# A nanobody interface with a Patescibacteria transcriptional regulator

A protein surface that mixes hydrophobic side chains with lysine and arginine asks two things of a partner. The hydrocarbon must be covered closely enough to exclude water, while the charged groups must stay solvated or find polar partners. The helices and loops of the site considered here, on a transcriptional regulator from the Patescibacteria group, pose this problem to a nanobody. All structures and binding effects described are computed, and none has been tested by experiment.

Target sequence: MTTLVRPSKSCILLKRLGRNIRRVRKQKTLSQYKLADLFHINRSYLAEVEKGKENPTVKFLYKIAKVMRVKVEELTENM

Starting nanobody: EVQLVESGGGLVQPGGSLRLSCTASGMSSPLFIMGWYRQAPGNQRELAATITVVDSANYADSVKGRFTISRDKNTVYLQMNSLKPEDTAVYYCHLEEISLRHPDENYWGQGTQVTVSS

Co-folded model of the target and the binder:
Amino acid sequence: MTTLVRPSKSCILLKRLGRNIRRVRKQKTLSQYKLADLFHINRSYLAEVEKGKENPTVKFLYKIAKVMRVKVEELTENM
Amino acid sequence: EVQLVESGGGLVQPGGSLRLSCTASGMSSPLFIMGWYRQAPGNQRELAATITVVDSANYADSVKGRFTISRDKNTVYLQMNSLKPEDTAVYYCHLEEISLRHPDENYWGQGTQVTVSS
Repeated sequence: MTTLVRPSKSCILLKRLGRNIRRVRKQKTLSQYKLADLFHINRSYLAEVEKGKENPTVKFLYKIAKVMRVKVEELTENM
Repeated sequence: EVQLVESGGGLVQPGGSLRLSCTASGMSSPLFIMGWYRQAPGNQRELAATITVVDSANYADSVKGRFTISRDKNTVYLQMNSLKPEDTAVYYCHLEEISLRHPDENYWGQGTQVTVSS
């Protein structure tokens, strides 16, 4: 019986994605302020993405990967 | 409008050094990748070195260990050491402007001749 809400697959995936974005950001020694400034996005939005509470666009992921010189797969690993 | 101001280049003997610089202005985004591509006569333009605004550099295998790219704000420098005749080419400054609001845009300088000959 599945009458109670279980964490959605997308919620789990978003948390993993957010952790990977944070990891890559920290590997490049970037603050959330600096990364948000570079992409002209709201810092609180970036914070929510890193916590898995916001769904970033595919465009955002590719451009982060491009600028950080990482493969997109590193952002999506363990998803 | 994005403008790229190049300097450096010239004629040097094998084993010599040259330093190229390129200053960008007019960007609408603080997010960009800059560097140099080079084109020898009869060949396709190829990457030599690029650097991002987070100072992540990328080099062609043919120049690794000899060329060093660096950045100071909107100016990039390419230190070219241990030059070989094979490095003879026109070196084009390149900027890729990156934005979430529009497609990435590419800009090219006029080119700077580097000639390595005895």

Residues are numbered sequentially along each chain, without an antibody numbering scheme. Every replacement is in the binder, and each mutant is compared with the parent sequence, meaning the best design up to that point.

Initially, the binder's CDR1 lies against target L38, F39, H40, K66 and V67. CDR2 covers the stretch from V67 to R69 and reaches K28, L30 and L38 of the target, while CDR3 meets its F39, K59, F60, K63 and K66.

## CDR2 beside target K28 and R69

The first mutant carries S56N. Binder S56 hydrogen-bonds to target K28 and rests against R69. The replacement is predicted to weaken binding greatly, and the mutant has no reliable bound arrangement. Asparagine can also form hydrogen bonds, so its greater size or different geometry may be the difficulty.

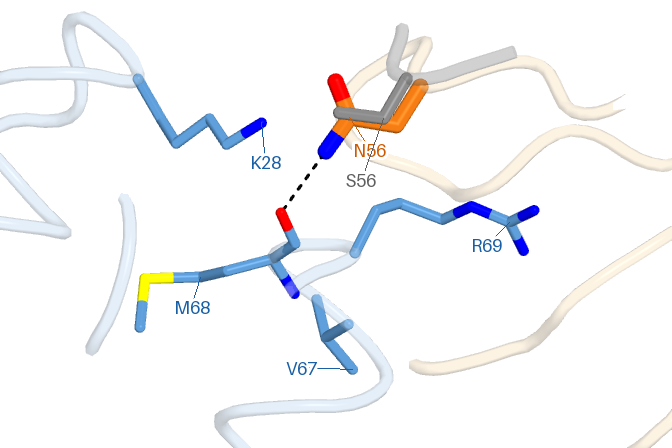
S56N near target K28, V67, M68 and R69, with the old side chain gray, the new one orange and target residues blue. In every panel, a dashed line is a polar contact in that particular model; a bond that most other predictions lack is treated as absent in the text.

S56K exchanges the same serine, with its contacts to target K28 and R69, for a long cationic side chain. What it produces is much weaker predicted binding, again without a dependable model of the complex. Lysine would add bulk and bring a positive charge close to two others, and either could be costly.

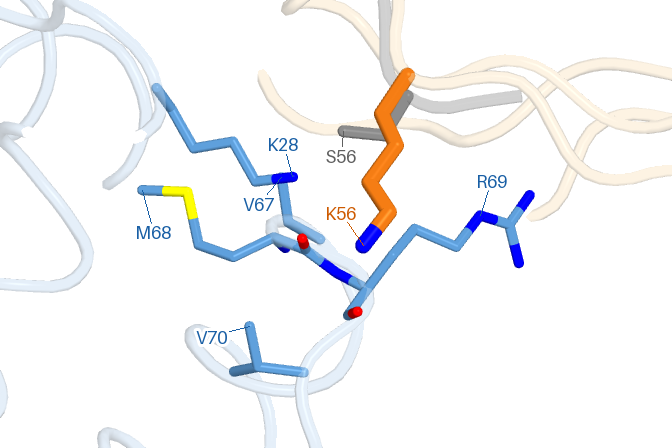
S56K laid onto the parent's pose, near target K28, V67, M68, R69 and V70.

The next mutant combines S56N with D104E in CDR3, where the aspartate forms salt bridges with target K63 and K66. With both replacements, the complex is expected to form far less readily, and its geometry is uncertain. Since S56N alone does comparable harm, the effect of lengthening the acidic side chain cannot be read.

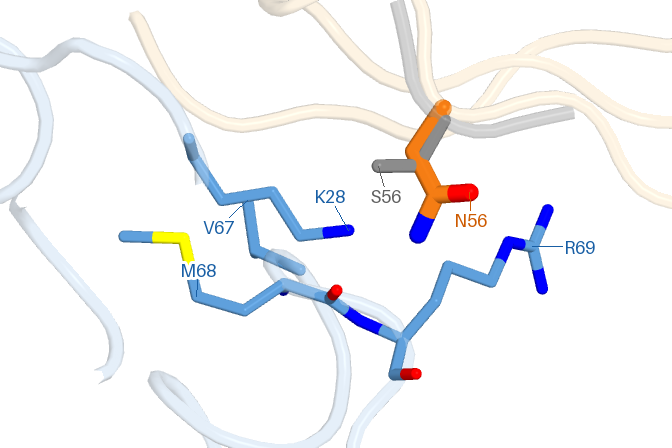
S56N from the mutant with D104E, laid onto the parent's pose near target K28, V67, M68 and R69.

S56N is also paired with E96Y, which replaces a CDR3 glutamate that is salt-bridged to target K66. The pair sharply weakens predicted binding and yields no trustworthy complex. Tyrosine cannot keep the ion pair, but S56N again suffices to account for the result.

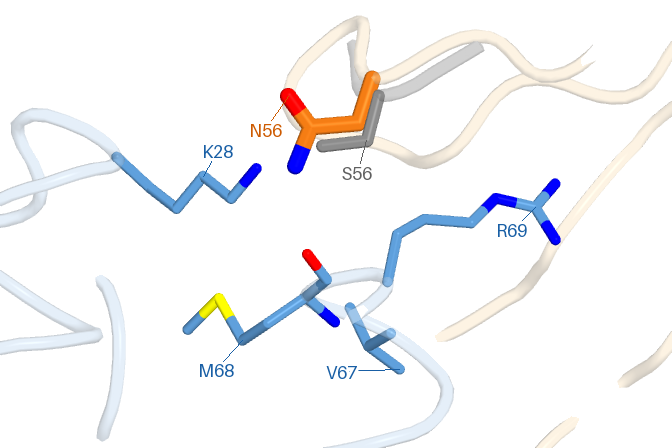
S56N from the mutant with E96Y, laid onto the parent's pose near target K28, V67, M68 and R69.

V54I adds one carbon to a CDR2 side chain that nestles against target L30, V67 and M68. Computed binding is essentially unaltered. The isoleucine keeps L30 and M68 but touches K28 in place of V67, and binder S56 loses its hydrogen bond to K28. The extra carbon seems to redistribute contacts for no net gain, and the parent sequence retains valine.

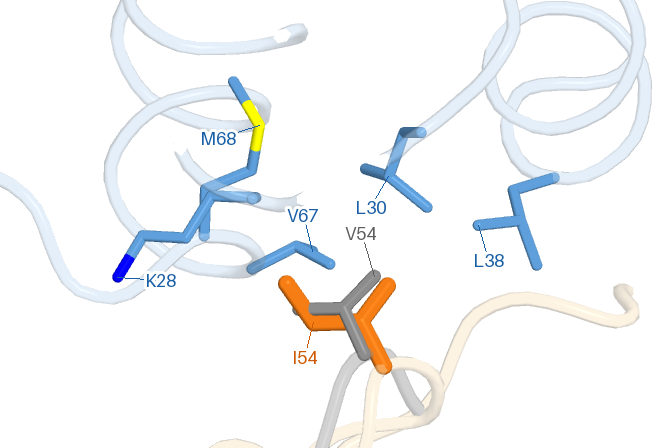
V54I among target K28, L30, L38, V67 and M68.

## Loop contacts across the three CDRs

In CDR1, P30L replaces a proline that lies against target L38 and H40. If the binder undergoes this replacement, its complex is predicted to form much less readily. No convincing pose emerges, so the cause is open, although a branched, purely hydrophobic side chain may be ill suited to a position near target D37 and H40.

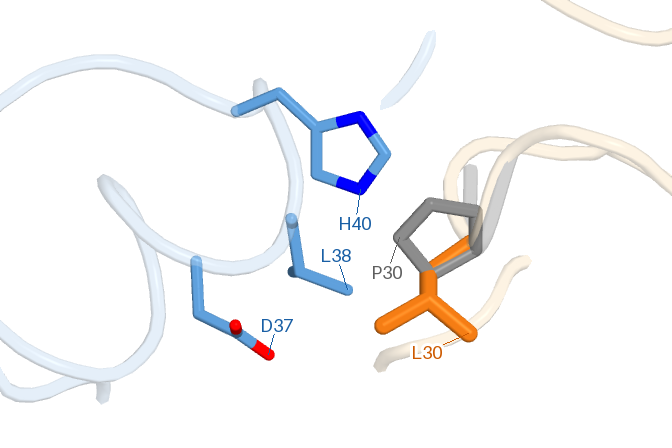
P30L laid onto the parent's pose, near target D37, L38 and H40.

T52L alters a CDR2 threonine that hydrogen-bonds to the backbone of target V67 and presses against V67 and R69. It severely weakens predicted binding, leaving the binder without a well-defined placement. Leucine is larger and lacks a hydroxyl, so it probably crowds the target backbone while depriving it of a polar partner.

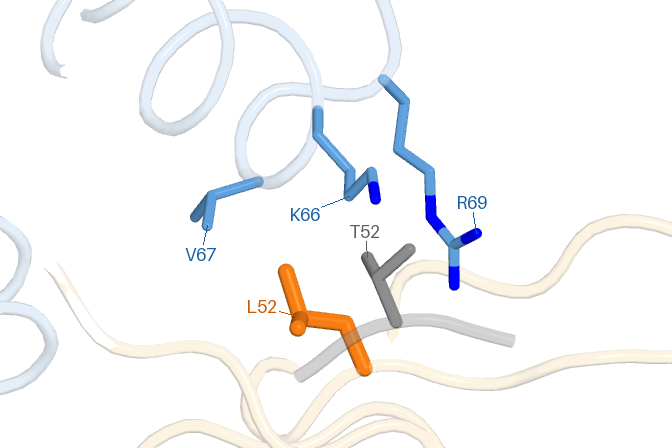
T52L beside target K66, V67 and R69.

The neighboring I51 only grazes target R69. What I51D produces is far weaker modeled binding, with no secure pose. So marginal a contact does not explain the loss. This isoleucine commonly faces the core of a nanobody, and a charge there may disturb the support for CDR2.

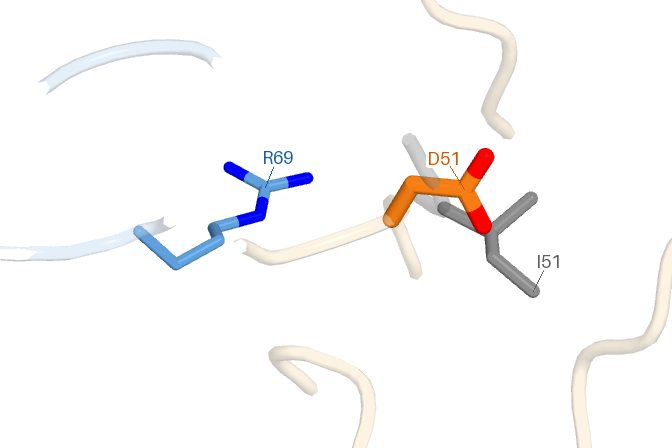
I51D laid onto the parent's pose, with target R69.

S99Y puts an aromatic ring into CDR3, where the serine hydrogen-bonds to target K63 through its backbone. The complex is expected to form less readily, though the setback is smaller than for T52L or I51D. The mutant cannot be placed with confidence. Tyrosine has the same backbone atoms, which suggests that its bulk interferes with how the loop sits.

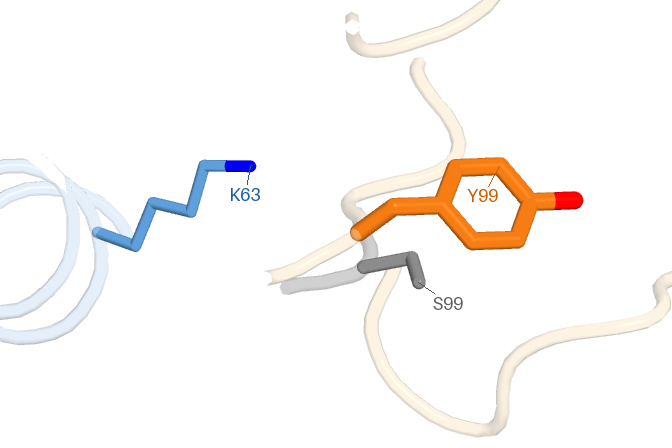
S99Y beside target K63.

N58E introduces an acid at a CDR2 position that makes only glancing contact with target R69. It strengthens predicted binding. The glutamate forms a salt bridge with R69, while binder L100 loses a backbone hydrogen bond to target K59. Greater reach and a complementary charge appear to outweigh that loss, and N58E enters the parent sequence.

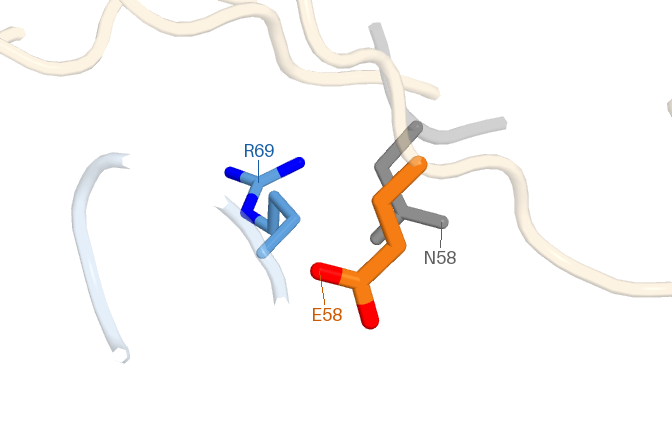
N58E beside target R69.

## CDR1 and CDR3 around target F39 and K63

The next mutant carries L31F and S56E. Binder L31 sits against target L38, F39 and V67. Binder S56 still contacts K28 and R69, and in this parent also makes a backbone hydrogen bond to R69. Together the replacements produce much weaker predicted binding and no credible complex. Glutamate would complement the nearby charges, but both side chains grow, and this mutant cannot apportion the blame.

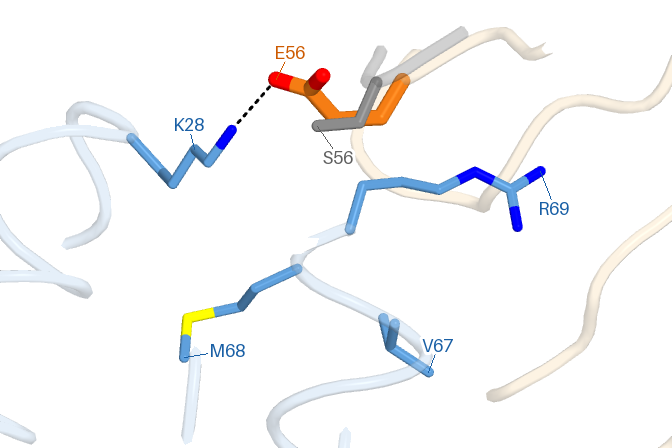
S56E from the mutant with L31F, near target K28, V67, M68 and R69.

L31F is then made alone, at the same contact with target L38, F39 and V67. The complex is predicted to form far less readily, and its arrangement is unresolved. A rigid ring is probably too large for this space, however suitable its hydrophobicity. L31F is thus enough to explain the preceding result, leaving the effect of S56E unknown.

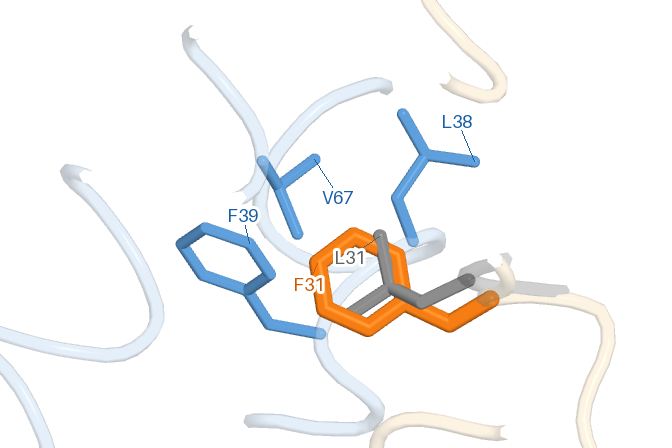
L31F beside target L38, F39 and V67.

S99L returns to the serine whose backbone bonds to target K63. This replacement weakens computed binding. The bond to K63 survives, but binder S56 loses its backbone bond to target R69, and binder L100 no longer touches target K59. Taken with S99Y, this suggests that a large side chain at position 99 shifts the binder without adding useful contact.

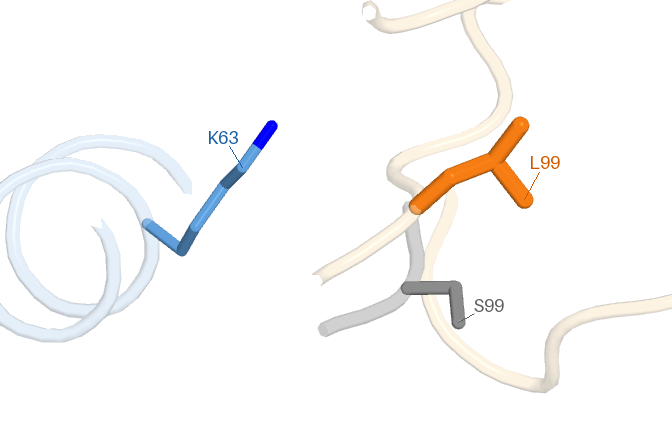
S99L beside target K63.

P30K and H102R are introduced together. The proline lies on target L38 and H40, and the histidine in this parent only brushes target K63. What the pair produces is tighter predicted binding, and both replacements are carried forward. Binder K30 rests on target D37 and L38 and forms a salt bridge with D37, whereas R102 has no persistent target contact. Elsewhere, binder S56 gains a hydrogen bond to the backbone of target M68, and binder R101 meets target H40.

The salt bridge is a plausible source of the gain, since lysine offers a charge that leucine at this position could not. Neither replacement is examined alone, however, so the credit belongs to the pair.

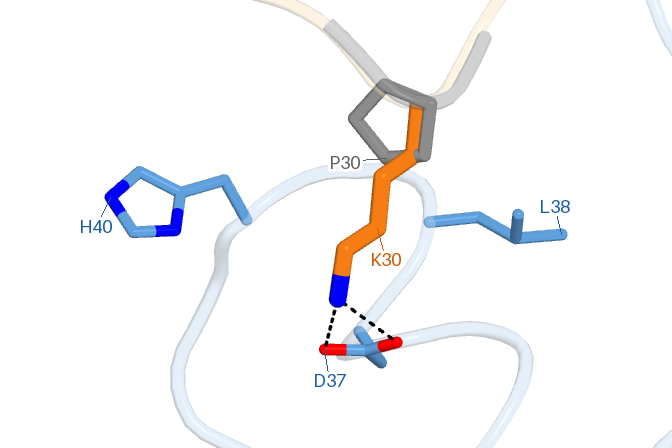
P30K from the mutant with H102R, near target D37, L38 and H40.

Another double mutant carries I33W and S56E. Binder I33 leans on target K66, while S56 now bonds to K28, the M68 backbone and R69. With these replacements, the complex is expected to form much less readily, and no reliable pose is found. Tryptophan may crowd K66, or glutamate may disrupt the serine's network. Their effects cannot be separated, although every mutant that enlarges position 56 has fared badly.

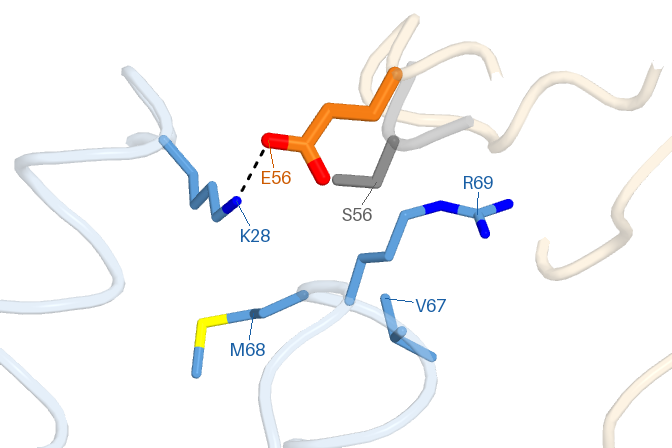
S56E from the mutant with I33W, near target K28, V67, M68 and R69.

L100Y changes the CDR3 leucine that fits against target F39, K59, F60 and K63. It greatly weakens predicted binding. Tyrosine keeps F60 and K63 but loses F39 and K59, and binder R101 comes away from target H40. A flat, hydroxyl-bearing ring apparently cannot settle among the phenylalanines and lysine stems as branched leucine does.

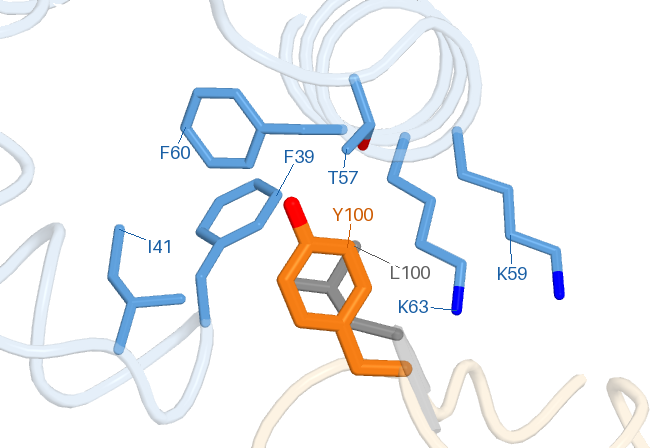
L100Y among target F39, I41, T57, K59, F60 and K63.

L31A shortens the CDR1 leucine that contacts target L38, F39 and V67. The result is tighter predicted binding, and the replacement is kept. Alanine touches only F39, but binder I98 now reaches target V67, and binder T50 gains a backbone hydrogen bond to R69. Binder V54 and S56 lose their contacts with target M68. Given the opposite result with phenylalanine, less bulk here probably lets the neighboring loops seat more favorably.

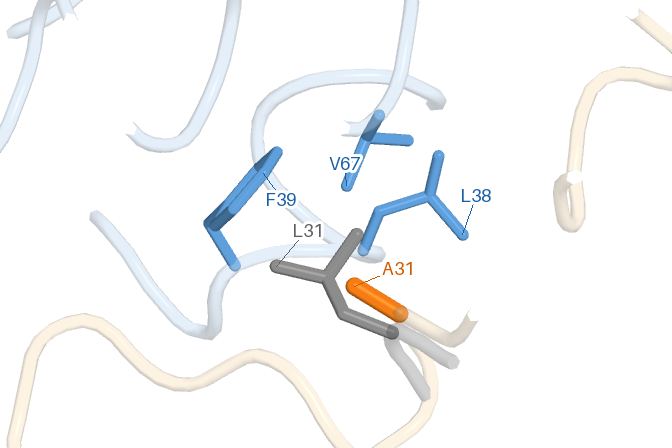
L31A beside target L38, F39 and V67.

## The assembled interface

The best design overall carries P30K, L31A, N58E and H102R. Its predicted binding is far better than that of the starting nanobody, and its interface is modeled with confidence.

Final nanobody: EVQLVESGGGLVQPGGSLRLSCTASGMSSKAFIMGWYRQAPGNQRELAATITVVDSAEYADSVKGRFTISRDKNTVYLQMNSLKPEDTAVYYCHLEEISLRRPDENYWGQGTQVTVSS

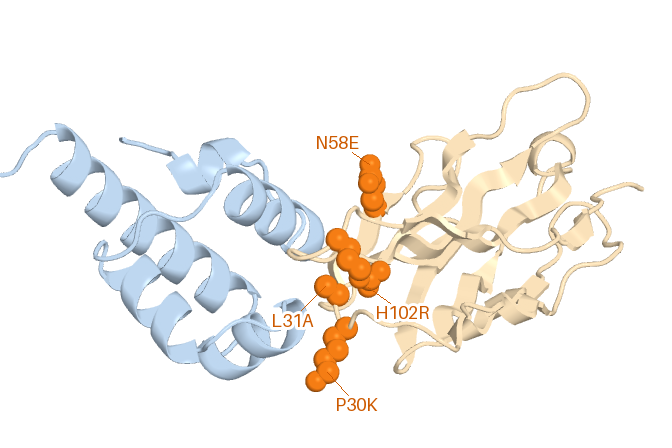
The final complex, with the target pale blue, the binder pale orange and side chains that differ from the start shown as orange spheres.

Some contacts vary between models. In this complex, binder E58 rests against target R69 without the earlier salt bridge, R102 makes a backbone hydrogen bond to target K63, and L100 no longer touches K59.

## What the target asks of a binder

The predictions favor modestly sized aliphatic side chains over the target's hydrophobic surface. Binder L100 covers F39 and F60, V53 meets L38, V54 meets L30 and V67, and I33 and I98 lie along K66. Position 31 does best with alanine. Small hydroxyl residues suit the CDR2 contact, where T50, T52 and S56 supply hydrogen bonds to target R69, the V67 backbone and K28, respectively.

Around these contacts, the models favor complementary charge: glutamate at binder position 58 near target R69, and lysine at 30 near target D37, the latter supported only in combination with R102. Binder E96 pairs with target K66, and D104 with K63 and K66, although neither is tested in isolation.

The predictions argue against aromatic rings at binder positions 31 and 100, bulky residues at 99, anything larger than serine at 56, leucine at 30 or 52, and aspartate at 51. On this surface, matching a nearby charge or relieving crowding appears more productive than adding hydrophobic bulk.